Mutating an antibody Fv against a DUF739 family protein

The binder covered a surface of helices and adjoining loops on a DUF739 family protein from Dysosmobacter, where leucines and a tyrosine lay among charged and polar side chains. All structures and binding effects described here were predicted by computation, and none was measured.

Target: MKIPRYGKLSARLRELGLSQTDLAYALHLSPGAISQRMQGNTAWNIEEMYRTMELCRISPEEMHIYFPDPATQRGRRSA

Starting Fv: VH: DVQLQESGPGLVKPSQSLSLTCTVTGYSITSANFSNWIRQFPGNKLEWMGYIDVSGSTYYNPSLKSRISITRDTSKNQFFLQLNSVTTEDTATYYCAIRDGYTQYWGQGTLVTVSA VL: DIVLTQSPTIMSVSPGEKVTLTCSASSSVSNRDMYWYQQKPGSSPKVWIYSASNLASGVPARFSGSGSGTSYSLTISSMEAEDAASYFCLQNGQYPPTFGGGTKLELK

The predicted pose of the binder on its target:
């Protein structure tokens, strides 16, 4: 089964009691714009990624877990 | 034991600026996702005013337009409210609150009266 | 802005009676984004129910929350004197977060 590209990030938000709406407004984006990023339909810019990591208490060494390289992120290798 | 305490002038004249400090003990404001200001008008209506988040970014209620500014001093574990060009309609009890996930800590509130 | 309507503004209830407080939203709100606050005179609001149905720490089990979409409720299965307070709903599914006007719950 394929894992959604940002499934780990989605799970982290839920763990921390943060909604996609909380994230959207913290980044000054619409909830729809965040939904598109979470679905992999639009790209995150680096500023958005770092601010998301701060909100979600994600360290730089964990970045690849939550913002995986598109070339390697799916299939059997869910983490 | 987490405590938040609002401080500042209780009386402000119309057209001046309202400035309040929230002093937080027992919890780091850099650990909280959102550091908020909320006010409660006479008659008990509550209004969310805005926040400063863990990254230092702010989001403000559009009803306050460009009158509001929220800042912080992480070395003192404090965050601040400034509301410009106040009128008597800004008379309210002002609360600070921090949100970390499903946990919220609120101050006791401070009454600010706007009167000539 | 999403308008939250709470009625009645004041409700008087005898000890032991079941209480149901309602909160109507002007447009749909995810139940994850719906909160209830309790406020006693002279005190700040306290989170009472989060994500529509989850009791905050220390909230008595006689309280419950339910709802979805535009209709939410807080229920007290058996009114106690200490439950006399004002109750506010809040949504944070669409910014700005907005509070309902509150219901003052009084003991008869």
């Amino acid at each position: 089964m394929k894992i959604p590209r940002y499934g780990k990030l989605s799970a982290r938000l839920r763990e921390l009691g943060l909604s996609q709406t909380d994230l959207a407004y913290a980044l000054h984006l619409s909830p729809g714009a965040i939904s598109q990023r979470m679905q992999g339909n639009t790209a995150w810019n680096i500023e958005e990624m770092y601010r998301t990591m701060e909100l979600c208490r994600i360290s730089p060494e964990e970045m690849h877990i939550y913002f995986p390289d598109p070339a390697t992120q799916r299939g059997r290798r869910s983490a | 034991d987490v405590q938040l305490q609002e401080s500042g002038p209780g009386l402000v004249k119309p057209s001046q600026s309202l400035s309040l400090t929230c002093t937080v003990t027992g919890y780091s404001i850099t650990s909280a996702n959102f550091s908020n200001w909320i006010r409660q008008f006479p008659g008990n209506k509550l209004e969310w005013m805005g926040y400063i988040d863990v990254s230092g970014s702010t989001y403000y209620n559009p009803s306050l337009k460009s009158r509001i500014s929220i800042t912080r001093d992480t070395s003192k574990n404090q965050f601040f409210l400034q509301l410009n060009s106040v009128t008597t309609e800004d008379t309210a009890t002002y609360y600070c609150a921090i949100r970390d996930g499903y946990t919220q800590y609120w101050g006791q509130g401070t009454l600010v009266t706007v009167s000539a | 802005d999403i308008v939250l309507t709470q009625s009645p503004t004041i409700m008087s209830v005898s000890p032991g009676e079941k209480v149901t407080l309602t909160c109507s939203a002007s447009s749909s709100v995810s139940n994850r984004d719906m909160y209830w606050y309790q406020q006693k005179p002279g005190s700040s609001p306290k989170v009472w129910i989060y994500s529509a149905s989850n009791l905050a720490s220390g909230v008595p089990a006689r309280f419950s929350g339910s709802g979805s979409g535009t209709s939410y409720s807080l229920t007290i299965s058996s009114m106690e004197a200490e439950d006399a307070a004002s109750y506010f709903c809040l949504q944070n599914g669409q910014y700005p977060p907005t509070f309902g006007g509150g219901t003052k719950l009084e003991l008869k």

HC and LC denote the binder's heavy and light chains, each numbered sequentially. Every variant was made from, and compared with, the parent sequence, meaning the best design up to that point.

1. When HC S31N/N33G/S55F/Y102N was introduced, the predicted verdict for binding was impairment. In the parent sequence, the HC Ser31 backbone hydrogen-bonded to target Arg57, Asn33 engaged target Leu18 and the Leu55 backbone, Ser55 grazed target Arg51 and Glu54, and Tyr102 lay against target Gly17. The variant could not be placed reliably, and no single mutation could be blamed.

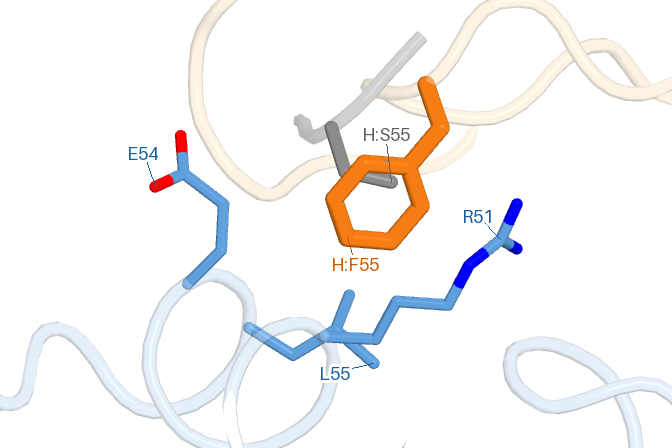
HC S55F near target Arg51, Glu54 and Leu55, with the old side chain gray, the new one orange and target residues blue. Here and below, any dashes link polar atoms that lie close in one sampled model; the description keeps to bonds found in a majority of the models.

2. Relative to the parent sequence, LC N92D made the predicted interaction much weaker. This CDR-L3 asparagine had sat just within reach of target Thr21 and Asp22. The variant had no dependable pose, but a carboxylate so near Asp22 would plausibly be repelled where a neutral amide was tolerated.

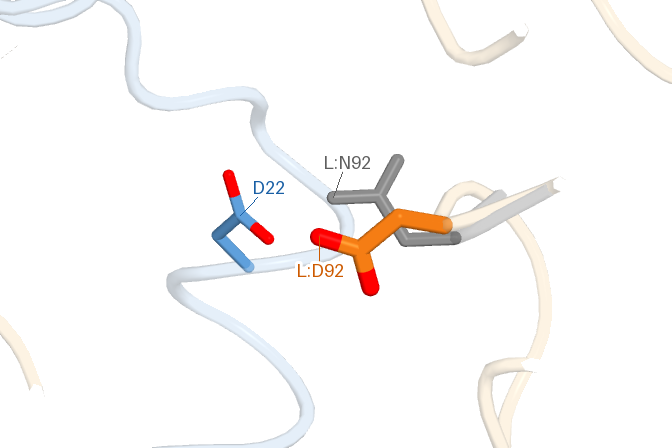
LC N92D and target Asp22, with the variant laid onto the earlier pose.

3. HC N33Q left the modelled hold on the target tighter, and the variant became the parent sequence. The CDR-H1 side chain kept its contact with target Leu18, while its hydrogen bond moved from the backbone of target Leu55 to that of Leu16. The extra methylene may have let the amide reach a better-placed partner.

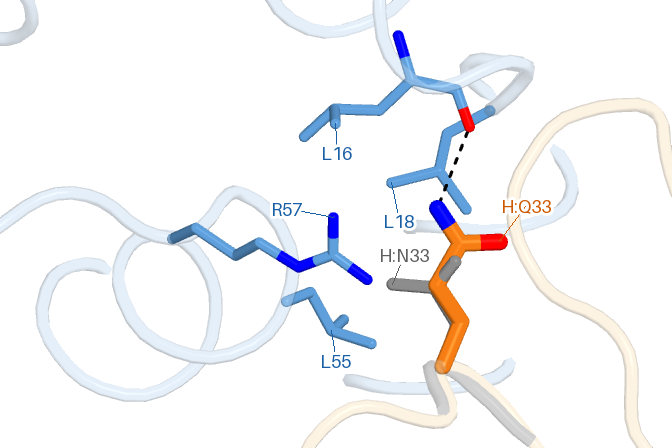
HC N33Q among target Leu16, Leu18, Leu55 and Arg57.

4. With HC Q33H, the computed verdict was a further improvement, and histidine was carried forward. It gave up the bond to target Leu16 and rested on both Leu18 and Leu55, while neighboring HC Phe34 lost touch with Leu55. A flat ring covering the leucines was apparently worth more than the hydrogen bond.

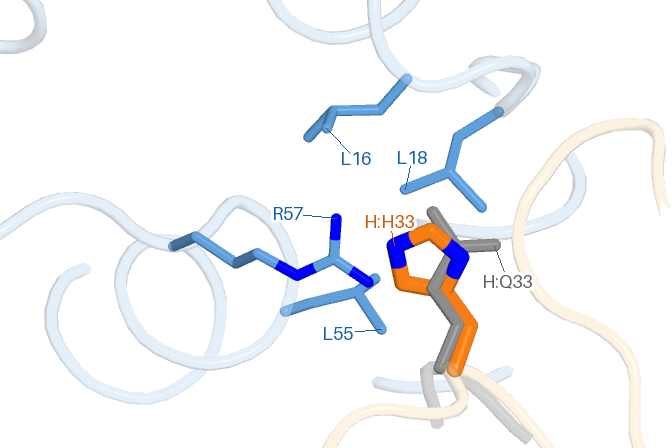
HC Q33H among target Leu16, Leu18, Leu55 and Arg57.

5. Compared with the parent sequence, HC F34W/R99F/D100W/Y102F made the expected interaction much weaker. HC Phe34 had covered target Leu18 and Asp22. In CDR-H3, Arg99 had bonded to the target Gly17 backbone and paired with Asp22, Asp100 had paired with target Arg57, and Tyr102 by now also bonded to the target Arg14 backbone. No credible complex emerged. Trading salt bridges for aromatic bulk was a likely cause, though untested in isolation.

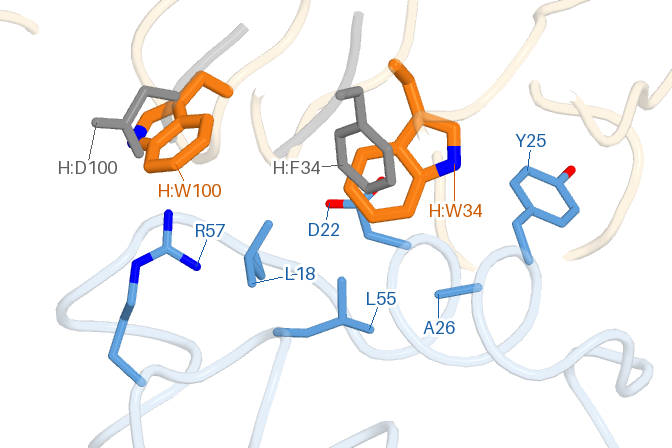
HC F34W and D100W with target Leu18, Asp22, Tyr25, Ala26, Leu55 and Arg57.

6. HC Y102K left the predicted hold about as it was, and tyrosine stayed. Lysine still lay against target Gly17 but lacked the bond to the Arg14 backbone, and HC Phe34 slipped off target Leu18. Neither the ring nor its hydrogen bond seemed essential here.

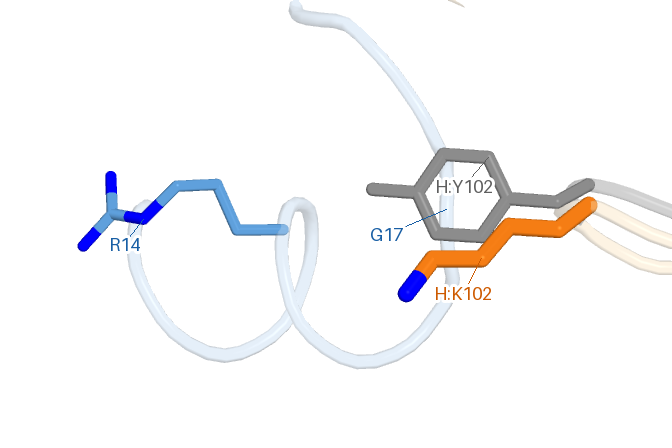
HC Y102K beside target Arg14 and Gly17.

7. Once LC D33L was introduced, the predicted verdict was severe impairment, with no trustworthy placement of the binder. This CDR-L1 aspartate had only brushed target Ser19 and Thr21, too little to explain such a loss. Possibly a nonpolar side chain was ill suited to their hydroxyl groups.

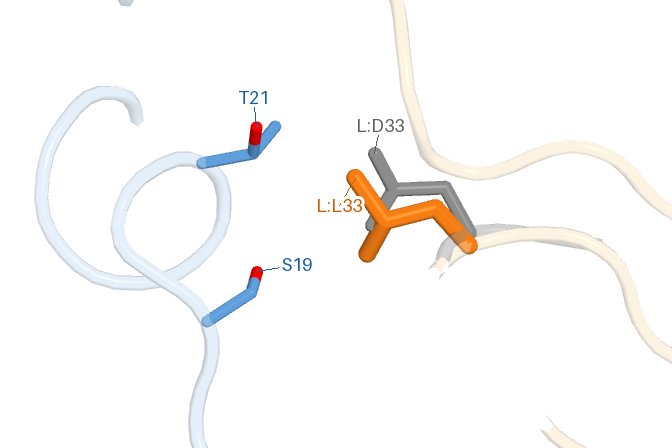
LC D33L near target Ser19 and Thr21, with the variant laid onto the earlier pose.

8. Against the parent sequence, HC F34L/S57T with LC D33A/G93V made the computed interaction much weaker. HC Phe34 had lain over target Leu18 and Asp22, and HC Ser57 had hydrogen-bonded to target Arg51. LC Asp33 had skimmed target Ser19 and Thr21, and LC Gly93 target Thr21, Tyr25 and Pro31. The pose became uncertain. Losing LC Asp33 again was suggestive, but the effects could not be separated.

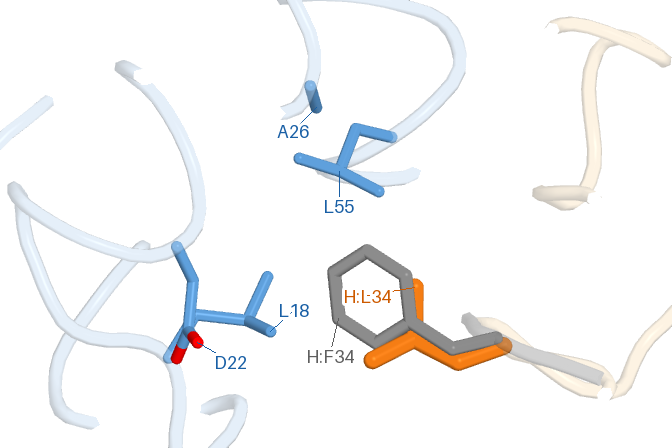
HC F34L with target Leu18, Asp22, Ala26 and Leu55, the variant laid onto the earlier pose.

9. HC S57D/Y59N with LC G93W/Q94N left the predicted hold tighter, and all four mutations entered the parent sequence. In CDR-H2, Asp57 replaced serine's hydrogen bond to target Arg51 with a salt bridge and also bonded to target His28. HC Asn59 traded tyrosine's packing against target Tyr25 and His28 for a bond to the Tyr25 backbone. LC positions 93 and 94, formerly marginal, both bonded to target Tyr25 through their backbones, and Trp93 leaned on target Pro31. Elsewhere, HC Phe34 regained target Leu55, and LC Asp33 bonded to target Ser19 and Thr21. The credit belonged to the set as a whole.

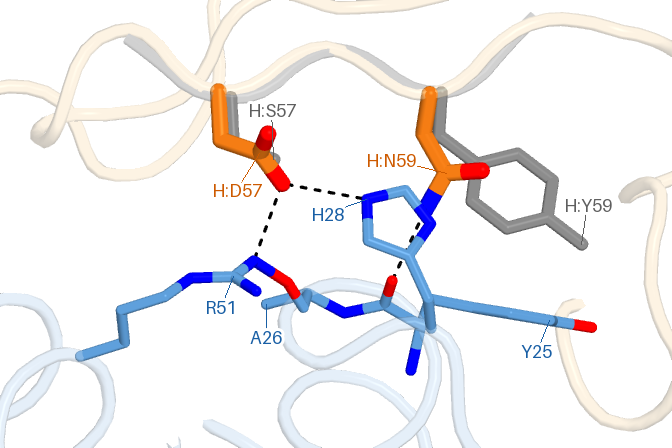
HC S57D and Y59N with target Tyr25, Ala26, His28 and Arg51.

10. When LC P96T was introduced, the modelled verdict was severe impairment. The proline had made no lasting contact, and threonine merely grazed target Tyr25, so contacts did not explain it. Proline restricts the backbone and may have held CDR-L3 in shape around that tyrosine.

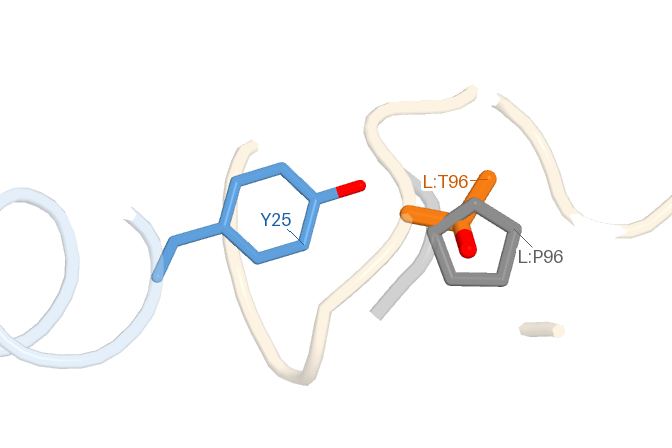
LC P96T near target Tyr25.

11. Relative to the parent sequence, LC W93Y made the predicted interaction neither clearly stronger nor weaker, and tryptophan was kept. The backbone bond to target Tyr25 disappeared, but the new ring still met target Pro31. Either aromatic seemed adequate against the proline.

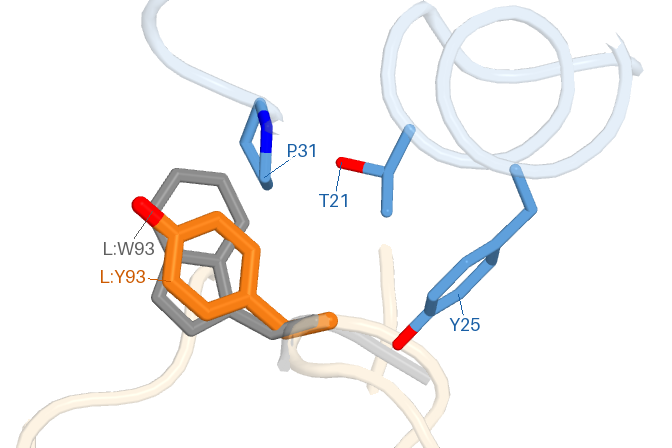
LC W93Y with target Thr21, Tyr25 and Pro31.

12. HC Y51L left the expected hold looser. The CDR-H2 tyrosine had hydrogen-bonded to the backbone of target Ala26, whereas leucine made no persistent contact, and HC Val54 came away from target Glu54. HC Asp53 gained a salt bridge to target Arg51, and HC Asp57 settled against target His28, without making up the loss. Tyrosine's reach and hydroxyl probably mattered.

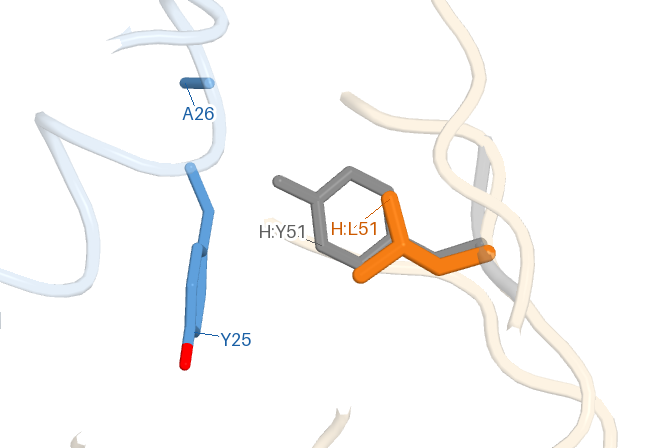
HC Y51L near target Tyr25 and Ala26.

13. With LC R32Q, the predicted verdict was essentially no change, so arginine remained. Glutamine kept the contact with target Ser19 but not arginine's bond to the target Leu18 backbone. That bond and the positive charge appeared to give little net benefit.

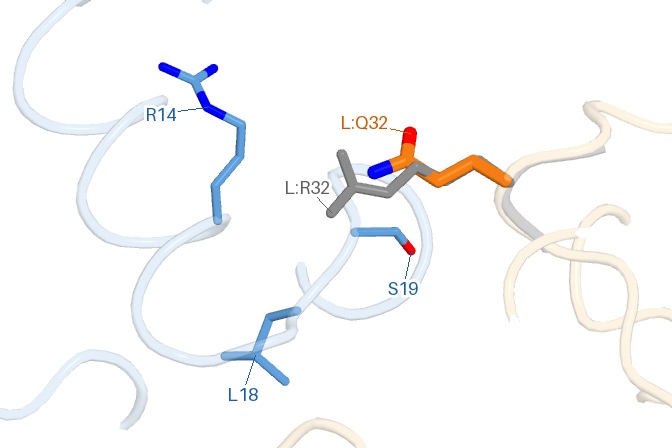
LC R32Q with target Arg14, Leu18 and Ser19.

14. Compared with the parent sequence, LC P97A made the computed interaction weaker. Neither residue had a sustained contact with the target, so the effect was presumably indirect. Like its neighbor, this proline may have stiffened CDR-L3.

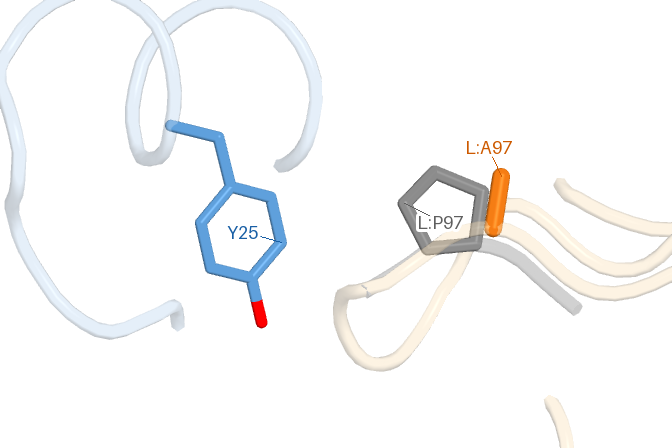
LC P97A and target Tyr25.

15. LC R32V left the modelled hold much as it was, and was not adopted. Valine lost the bond to the target Leu18 backbone and scarcely reached Ser19. HC Tyr51 also lost its bond to target Ala26, while HC Asp57 gained packing against target His28. LC position 32 again looked permissive, and the Ala26 bond alone might not account for the value of HC Tyr51.

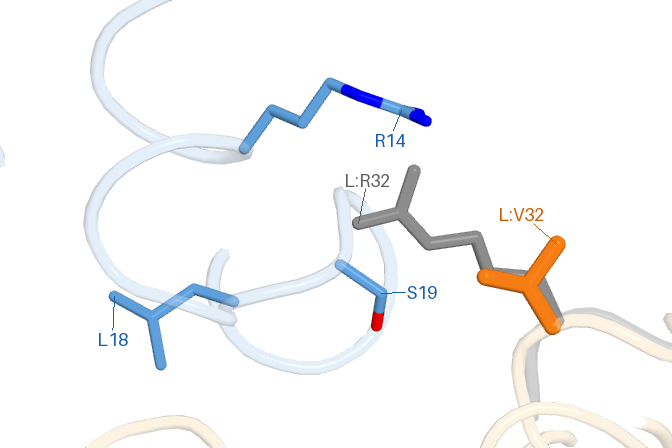
LC R32V with target Arg14, Leu18 and Ser19.

16. When HC F34N was introduced, the predicted verdict was severe impairment. Phenylalanine had spanned target Leu18, Asp22 and Leu55, and asparagine held none of them, although HC Asp53 picked up a salt bridge to target Arg51. A small polar amide probably left the leucines poorly covered.

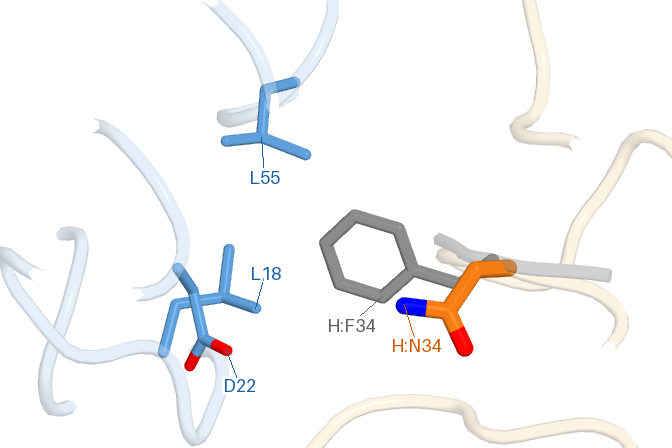
HC F34N facing target Leu18, Asp22 and Leu55.

17. Relative to the parent sequence, HC D53L made the predicted interaction about equally strong, and aspartate stayed. It had hovered near target Ala26 and Arg51, whereas leucine settled against Ala26. HC His33 gained a hydrogen bond and packing with target Arg57, but HC Phe34 lost target Leu55, and HC Val54 lost target Glu54 and Leu55. Gains and losses seemed to cancel.

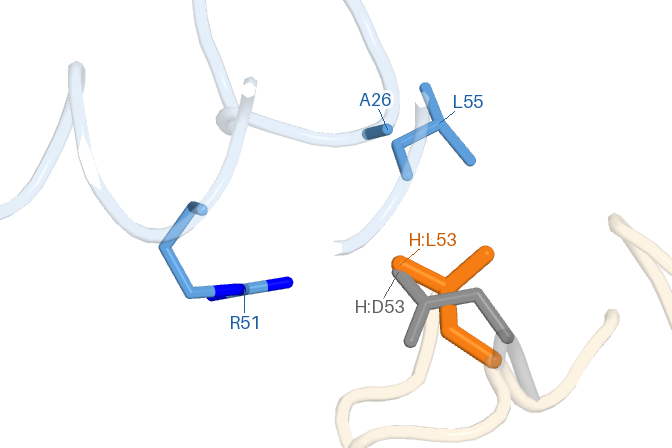
HC D53L with target Ala26, Arg51 and Leu55.

The best design was variant 9, which differed from the start by HC N33H/S57D/Y59N and LC G93W/Q94N. It was predicted to bind far better than the starting Fv, with a confidently modelled interface.

Final Fv: VH: DVQLQESGPGLVKPSQSLSLTCTVTGYSITSAHFSNWIRQFPGNKLEWMGYIDVSGDTNYNPSLKSRISITRDTSKNQFFLQLNSVTTEDTATYYCAIRDGYTQYWGQGTLVTVSA VL: DIVLTQSPTIMSVSPGEKVTLTCSASSSVSNRDMYWYQQKPGSSPKVWIYSASNLASGVPARFSGSGSGTSYSLTISSMEAEDAASYFCLQNWNYPPTFGGGTKLELK

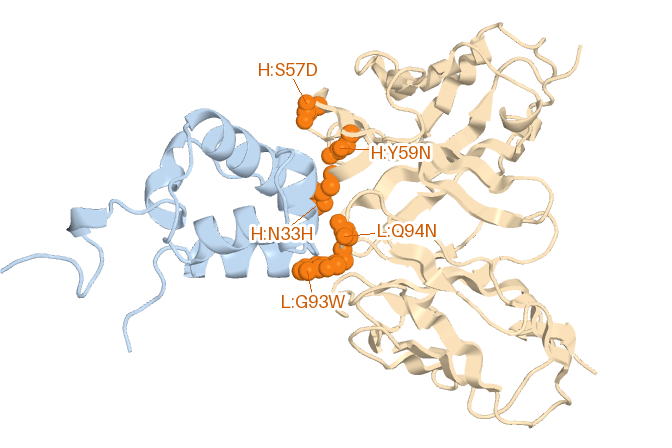
The final complex, with the target pale blue, the binder pale orange and side chains differing from the start as orange spheres.

The predictions favored rings over target Leu18 and Leu55, namely histidine at HC 33 and phenylalanine at HC 34, with tyrosine at HC 51 reaching toward target Ala26. Around these, the best model matched charges: HC Arg99 with target Asp22, HC Asp100 with target Arg57, and HC Asp57 with target Arg51, though none was tested alone. Target Tyr25 was held by HC Asn59 and the backbone of LC 93 to 95, with tryptophan or tyrosine at LC 93 meeting target Pro31.

The predictions also favored aspartate at LC 33 beside target Ser19 and Thr21, and neutral asparagine at LC 92, which bonded to target Asp22 in the final model. They argued against an acid at LC 92, leucine at LC 33 or HC 51, a small polar residue at HC 34, and replacing LC Pro96 or Pro97, even though neither steadily touched the target. LC 32, HC 53 and HC 102 tolerated the single mutations tried, without predicted gain.